# Nanobody changes at a helical site on the melibiose operon regulatory protein

The target is the melibiose operon regulatory protein from Eubacteriales, possibly a single domain of it. The site is a largely helical surface that runs into the C-terminal tail, and the binder is a 125-residue nanobody. All structures here are computed models, and all binding outcomes are predictions drawn from them, not measurements.

Target sequence: MSKSYFLRLFRRYMGTTPYNYLVNFRITQAKELLVLTDHSVSEIAQKVGFGDASNFSTRFAKATGQSPLQYRKSALKPVEGAR

Starting binder: QVQLQESGGGLVQAGGSLRLSCAASGRIDSSYIIGWFRKAPGKEREFVAAIRLSDDKTYYADSVKGRFAFSRDNAKNTVYLQMNSLKPEDTAVYYCVAIGFPPPGSSLPLPLVYWGQGTQVTVSS

This is the structural model for those sequences.
Amino acid sequence: MSKSYFLRLFRRYMGTTPYNYLVNFRITQAKELLVLTDHSVSEIAQKVGFGDASNFSTRFAKATGQSPLQYRKSALKPVEGAR
Amino acid sequence: QVQLQESGGGLVQAGGSLRLSCAASGRIDSSYIIGWFRKAPGKEREFVAAIRLSDDKTYYADSVKGRFAFSRDNAKNTVYLQMNSLKPEDTAVYYCVAIGFPPPGSSLPLPLVYWGQGTQVTVSS
């Protein structure tokens, strides 16, 4: 199977590239760890597979609009109107 | 919209056990995580334990690992936290939380989070 054909098939079926899919999956795992643990940003970066905290923080902010620490501080706010 | 009701708190001597219940009503599906946080006087709210409803994966704070355990009532939207070998340091108001994380690739920035009203756990020495 050619690389080009695989990438075309993957985009058709999954709606994104394999790289973007992997990054989004890792970001989703990071959101859980940021909320459910007190692990450092560096520890979370390694656990989800980014390798270093700077790259993780940049990719996390691009994906979510917030740094990992901002996300941790804000993610547990109650849903507005659900008081 | 989700509402949570905690129960099972109370006064117990060190070394004792309690079982907390968190009953959920409203629209909760398998994409949610149900968990417990606790707040003791003079301390910040801290994570205790959580269960992911899709696969029953559990998370525990290091301070409670091996002592606390989750279970579920399959017939109800209810999770239980069995708390064994309780210590005075476990004294706190325990809050149930329901956390709905957006699926991968979603543009939604934050999870949907619903909090219960809390149940007091007091562990005397």
């Amino acid at each position: 199977m050619s690389k080009s054909y695989f990438l075309r098939l993957f985009r058709r079926y999954m709606g994104t590239t394999p790289y973007n899919y992997l990054v989004n999956f890792r970001i989703t795992q990071a959101k859980e760890l940021l909320v459910l643990t007190d692990h450092s940003v560096s520890e979370i970066a390694q656990k989800v597979g980014f390798g270093d905290a700077s790259n993780f923080s940049t990719r996390f902010a691009k994906a979510t609009g917030q740094s990992p620490l901002q996300y941790r501080k804000s993610a547990l706010k109650p849903v507005e109107g659900a008081r | 919209q989700v509402q949570l009701q905690e129960s099972g708190g109370g006064l117990v001597q060190a070394g004792g056990s309690l079982r907390l219940s968190c009953a959920a009503s409203g629209r909760i599906d398998s994409s949610y995580i149900i968990g417990w946080f606790r707040k003791a006087p003079g301390k910040e709210r801290e994570f205790v334990a959580a269960i992911r409803l899709s696969d029953d994966k559990t998370y525990y704070a290091d301070s409670v690992k091996g002592r606390f355990a989750f279970s579920r009532d399959n017939a109800k939207n209810t999770v239980y936290l069995q708390m064994n070998s309780l210590k005075p340091e476990d004294t706190a108001v325990y809050y149930c939380v329901a956390i709905g994380f957006p699926p991968p690739g979603s543009s939604l920035p934050l999870p949907l989070v619903y909090w219960g009203q809390g149940t007091q756990v007091t562990v005397s020495s």

Numbering is sequential along each chain and follows no antibody scheme. Initially, binder I33, F47, A50 and Y59 surround target L36, while binder R52 forms a salt bridge with target E32. The binder's third complementarity-determining region (CDR3) rests F101 on target K31, E32 and V35, then follows the target from Y71 to V79. Framework residues F37 and W115 meet target L76. The starting binder is the first running best.

## Mutant 1: P104A, S106D, L110G

The complex bearing P104A, S106D and L110G is predicted to be looser than with the running best. In the starting CDR3, P104 grazes target N24 and T28, S106 has no stable contact, and L110 lies against target Y71, S74 and A75. The mutant has no reliable modeled placement. Losing both a rigid proline and a leucine side chain may loosen the loop, and the changes are dropped.

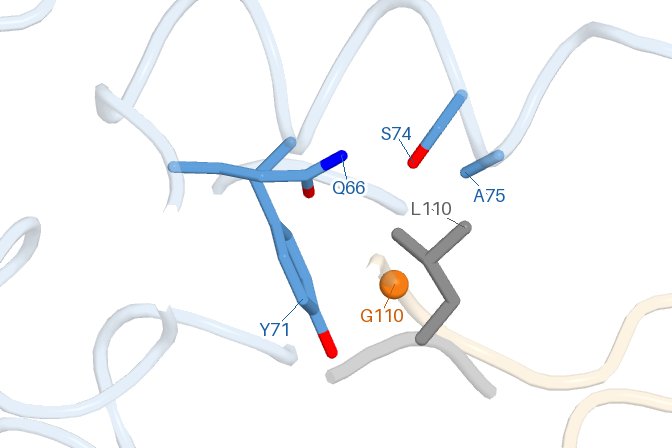
L110G beside target Q66, Y71, S74 and A75, with the old side chain gray, the new one orange and target residues blue. The close-ups each come from a single predicted structure, whose polar contacts are dashed; the text goes by what most predictions agree on, which may be fewer bonds.

## Mutant 2: F101P, P104V

F101P and P104V in CDR3 are expected to disfavor binding. The F101 ring covers target V35 and the nonpolar stems of K31 and E32, a reach that proline lacks. Valine replaces a proline that only skims the target. No convincing complex emerges, so lost ring packing is only a possible cause.

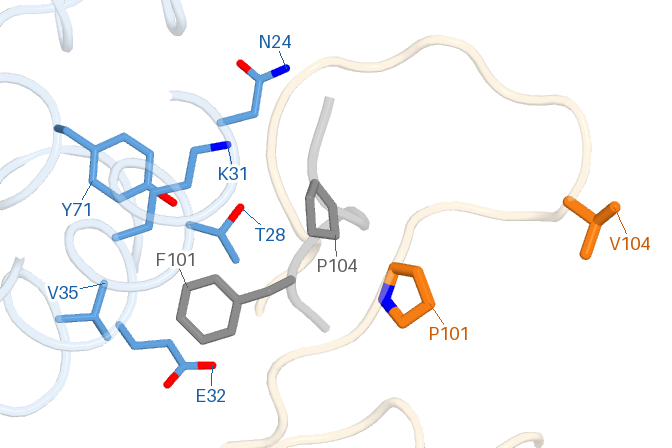
F101P and P104V laid onto the earlier pose, near target N24, T28, K31, E32, V35 and Y71.

## Mutant 3: I99M, L110G

Predicted affinity after I99M and L110G is sharply reduced. Binder I99 normally contacts target L76, so both changes alter hydrophobic CDR3 contacts with the target's C-terminal region. The mutant's position is uncertain, and the effects of the flexible methionine and the missing leucine cannot be separated.

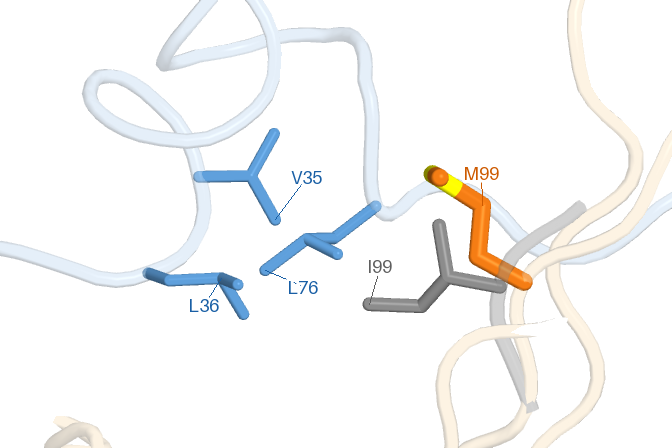
I99M laid onto the earlier pose, near target V35, L36 and L76.

## Mutant 4: G100N, V113Q

The G100N, V113Q mutant is predicted to bind better than the running best. CDR3 position 100 has no lasting target contact as either residue. V113 lay against target L76 and shared a backbone hydrogen bond with V79. Q113 instead hydrogen-bonds to the backbone of target A75 and K77 while packing against L76 and K77. Glutamine plausibly suits this helix end, where backbone groups are left without partners.

Nearby contacts rearrange. Binder R45 gains hydrogen bonds to the backbone of target L76 and K77, and binder Y95 reaches target V79. Binder I99 and Y114 lose their packing on target L76 and V79, respectively, and W115 loses its bond to the L76 backbone. The contacts point to Q113, but N100 could influence loop shape. Both changes enter the running best.

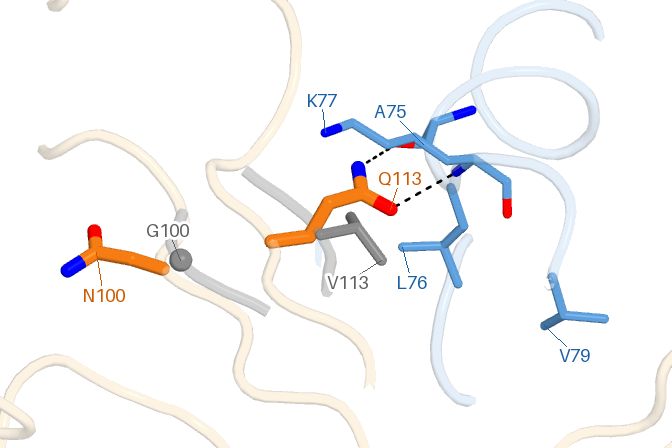
V113Q and G100N, with target A75, L76, K77 and V79.

## Mutant 5: I99T, F101Y

With I99T and F101Y, the complex is predicted to be far looser than with the running best. Binder I99 now only brushes target V35 and L76, while F101 still covers K31, E32 and V35. Each change brings a hydroxyl to a nonpolar contact, which may be costly without a hydrogen-bond partner. No dependable pose is available to check this.

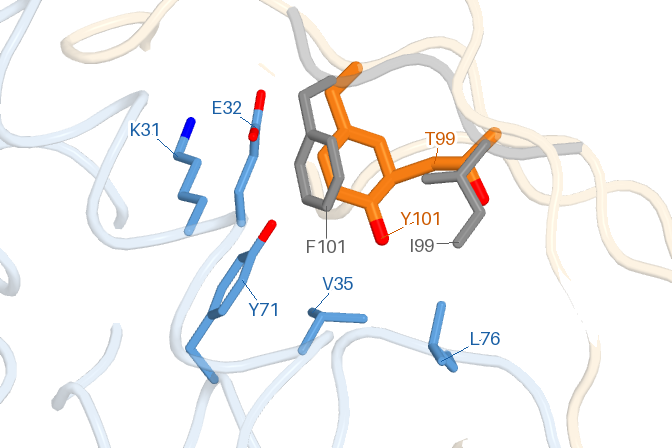
F101Y and I99T laid onto the earlier pose, near target K31, E32, V35, Y71 and L76.

## Mutant 6: I99F, F101R, P102L

I99F, F101R and P102L within CDR3 are predicted to disfavor binding strongly, and the mutant cannot be docked with confidence. Phenylalanine adds bulk near target V35 and L76, and leucine replaces a proline that grazes target T28. Arginine at 101 could in principle pair with target E32, but it gives up the ring and brings positive charge beside K31.

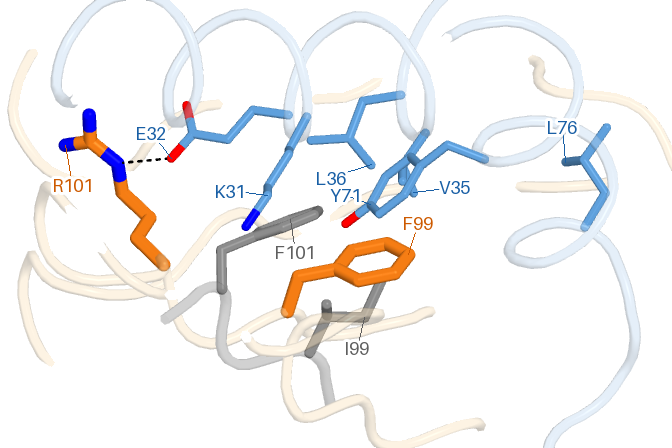
F101R and I99F, with target K31, E32, V35, L36, Y71 and L76.

## Mutant 7: A50I, P103N, P111Y

Computed affinity falls steeply after A50I, P103N and P111Y. In the running best, A50 of CDR2 sits against target L36, while P103 of CDR3 skims target T28 and P111 rests on A75. The model finds no settled arrangement. Larger side chains could crowd the two close contacts, and removing two prolines could relax the loop.

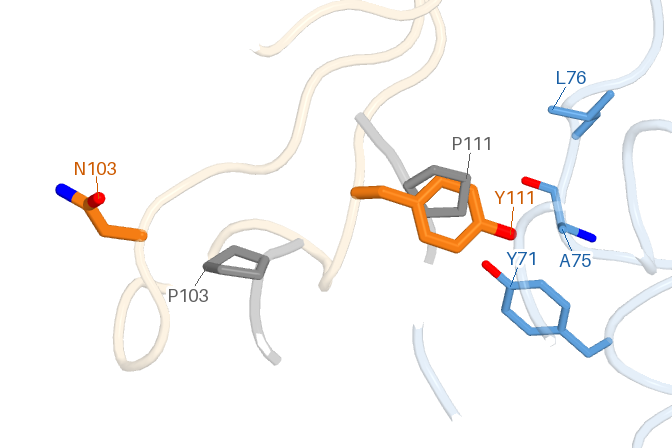
P111Y and P103N laid onto the earlier pose, near target Y71, A75 and L76.

## Mutant 8: A50V, Y59F, Q113G

Against the running best, the A50V, Y59F, Q113G mutant is predicted to bind much worse. Valine enlarges a binder residue touching target L36, and phenylalanine lacks the hydroxyl through which binder Y59 bonds to target E32. Glycine removes the side chain that engages target A75, L76 and K77. With no trustworthy pose, any of the three may contribute.

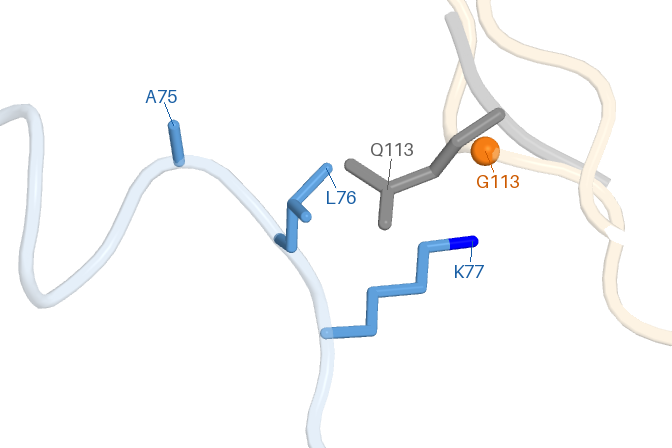
Q113G laid onto the earlier pose, near target A75, L76 and K77.

## Mutant 9: I99M, P103F, P104G

The complex bearing I99M, P103F and P104G is predicted to be tighter than with the running best. M99 packs against target L36, where isoleucine only brushed V35 and L76. F103 trades proline's glancing contact with target T28 for packing on Y21, N24 and F25, a partly aromatic patch suited to a ring. P104 had rested on N24 and F25, whereas G104 hydrogen-bonds through its backbone to target T28 and K31. Glycine's flexibility may let the loop approach the helix closely.

These gains appear to outweigh the loss of binder R45's bond to the target L76 backbone, Y59's bond to E32 and Y95's contact with V79. All three changes are carried forward, though none is tested alone.

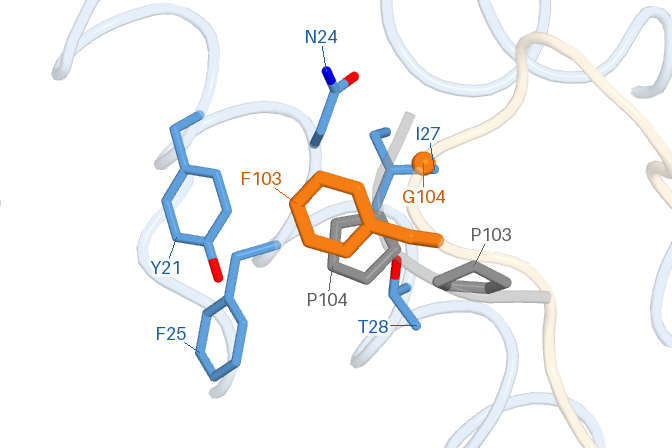
P104G and P103F, with target Y21, N24, F25, I27 and T28.

## Mutant 10: S106D, L110G

S106D and L110G in CDR3 are predicted to favor binding. S106 only grazed target A63, but D106 shares a backbone hydrogen bond with it and forms a salt bridge with target K31. G110 gives up most of leucine's packing on target Y71 and A75. Meanwhile, the backbone of binder P109 gains a hydrogen bond to target Q66, and binder Y59 loses contact with target L33.

The pair joins the running best. Both changes also appear in mutant 1, so their value probably depends on the surrounding loop, which now includes F103 and G104.

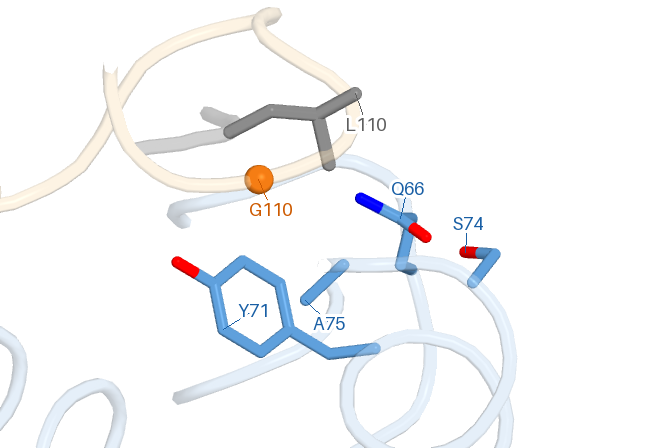
L110G, with target Q66, Y71, S74 and A75.

## Mutant 11: Y59I, F103H, P111R

Predicted affinity after Y59I, F103H and P111R is greatly reduced, and no credible complex is found. Binder Y59 packs against target L36, F103 against Y21, N24 and F25, and P111 against A75 and L76. The replacements are, respectively, smaller, more polar and charged, so all three hydrophobic contacts may suffer.

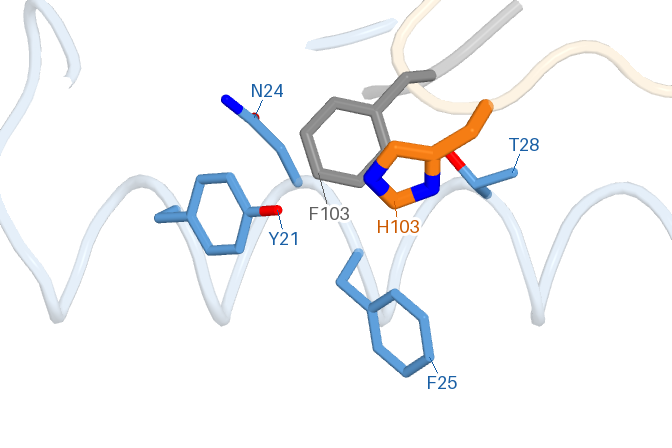
F103H, with target Y21, N24, F25 and T28.

## Mutant 12: F103Y, G110N

The F103Y, G110N mutant is predicted to bind worse than the running best. Y103 keeps the ring's contacts and adds a hydrogen bond to the backbone of target Y21. N110 bonds to target Q66 and packs against A75, where glycine made little contact. Binder P109 exchanges its backbone bond to Q66 for bonds to target K31 and Y71, and also contacts T64.

However, binder D106 loses both its salt bridge with target K31 and its backbone bond with A63. The new contacts apparently do not make up for that loss, and the changes are dropped.

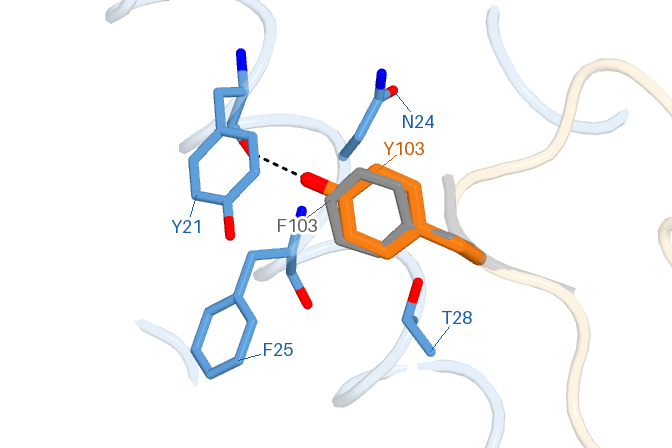
F103Y, with target Y21, N24, F25 and T28.

## Mutant 13: G104E, L108E

With G104E and L108E, the modeled complex is far looser than with the running best. The G104 backbone bonds to target N24, T28 and K31, whereas E104 only grazes N24. The L108 backbone bonds to target Q66, whereas E108 holds no consistent contact. Binder D106 again loses its links to target K31 and A63, and binder R45 leaves target V79. A side chain at 104 may obstruct the loop's close approach, and two extra acids near D106 may add repulsion.

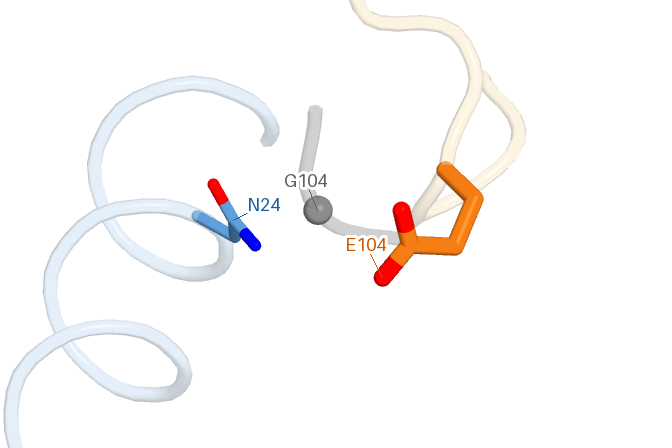
G104E beside target N24, with the old binder laid onto the new pose.

## Mutant 14: A50I, F101R, Q113V

A50I, F101R and Q113V are expected to disfavor binding heavily. Isoleucine may crowd target L36, and arginine removes the ring from target K31, E32 and V35. Valine cannot make glutamine's side-chain bonds to the backbone of target A75 and K77. These explanations remain tentative because the binder has no well-defined placement.

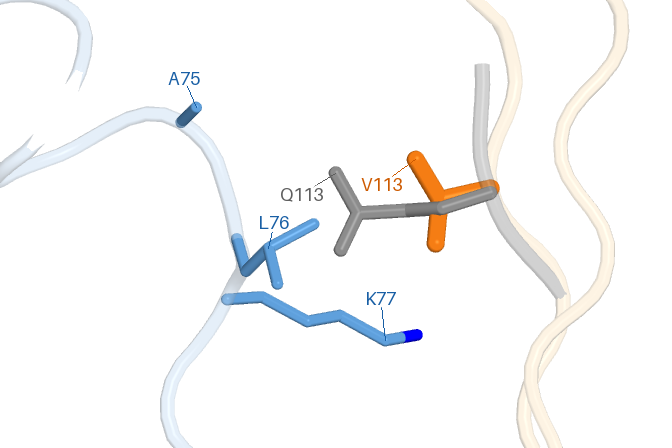
Q113V laid onto the earlier pose, near target A75, L76 and K77.

## Mutant 15: F101Y, D106E

Computed affinity drops sharply after F101Y and D106E, and the pose is unresolved. Both changes are conservative, and both affect binder residues touching target K31. Tyrosine adds a hydroxyl to the ring, while glutamate keeps the charge but extends it by one carbon. This region may therefore demand a precise fit.

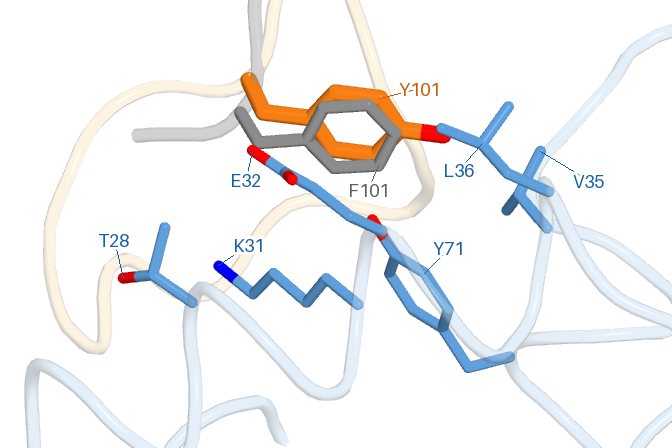
F101Y, with target T28, K31, E32, V35, L36 and Y71.

## Mutant 16: A50G, F101Y, D106G

The A50G, F101Y, D106G mutant is predicted to bind far worse than the running best and gives no reliable complex. The glycines remove the methyl group touching target L36 and the charge paired with target K31. F101Y again accompanies a large predicted loss, although never as the only change.

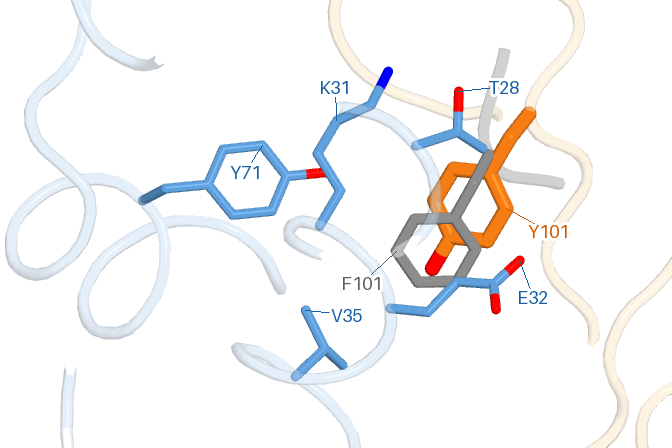
F101Y laid onto the earlier pose, near target T28, K31, E32, V35 and Y71.

## The resulting binder and the target's preferences

The overall best is mutant 10, which carries I99M, G100N, P103F, P104G, S106D, L110G and V113Q. It is predicted to bind far better than the starting binder, with a confidently modeled interface.

Final binder: QVQLQESGGGLVQAGGSLRLSCAASGRIDSSYIIGWFRKAPGKEREFVAAIRLSDDKTYYADSVKGRFAFSRDNAKNTVYLQMNSLKPEDTAVYYCVAMNFPFGGDSLPGPLQYWGQGTQVTVSS

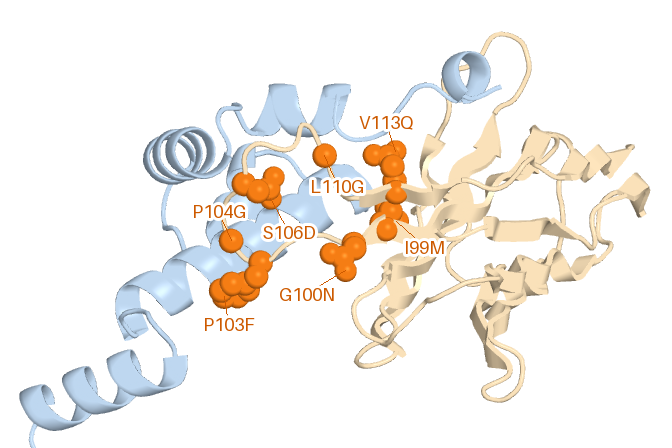
The whole final complex, with the target pale blue, the binder pale orange and side chains that differ from the start as orange spheres.

The predictions favor hydrophobic cover for two target leucines. Binder I33, F47, A50, Y59 and M99 surround target L36, while binder F37, P111, Q113 and W115 contact target L76. They also favor phenylalanine at binder 101, over target K31, E32 and V35, and at binder 103, over target Y21, N24 and F25.

The favored polar contacts pair binder R52 with target E32 and binder D106 with target K31. Binder Q113 and R45 supply hydrogen bonds to the target backbone from A75 to K77. Glycine at binder 104 appears to let the loop's backbone bond to target N24, T28 and K31, and glycine at 110 accompanies binder backbone bonds to target Q66.

The predictions argue against replacing binder F101, resizing A50, substituting Y59 or P111, or adding acids at 104 and 108. They also disfavor losing the Q113 side chain or the D106 salt bridge, even when other contacts are gained in place of the bridge. Because every mutant combines changes, these preferences are inferences, and they apply best to the loop in which they were modeled.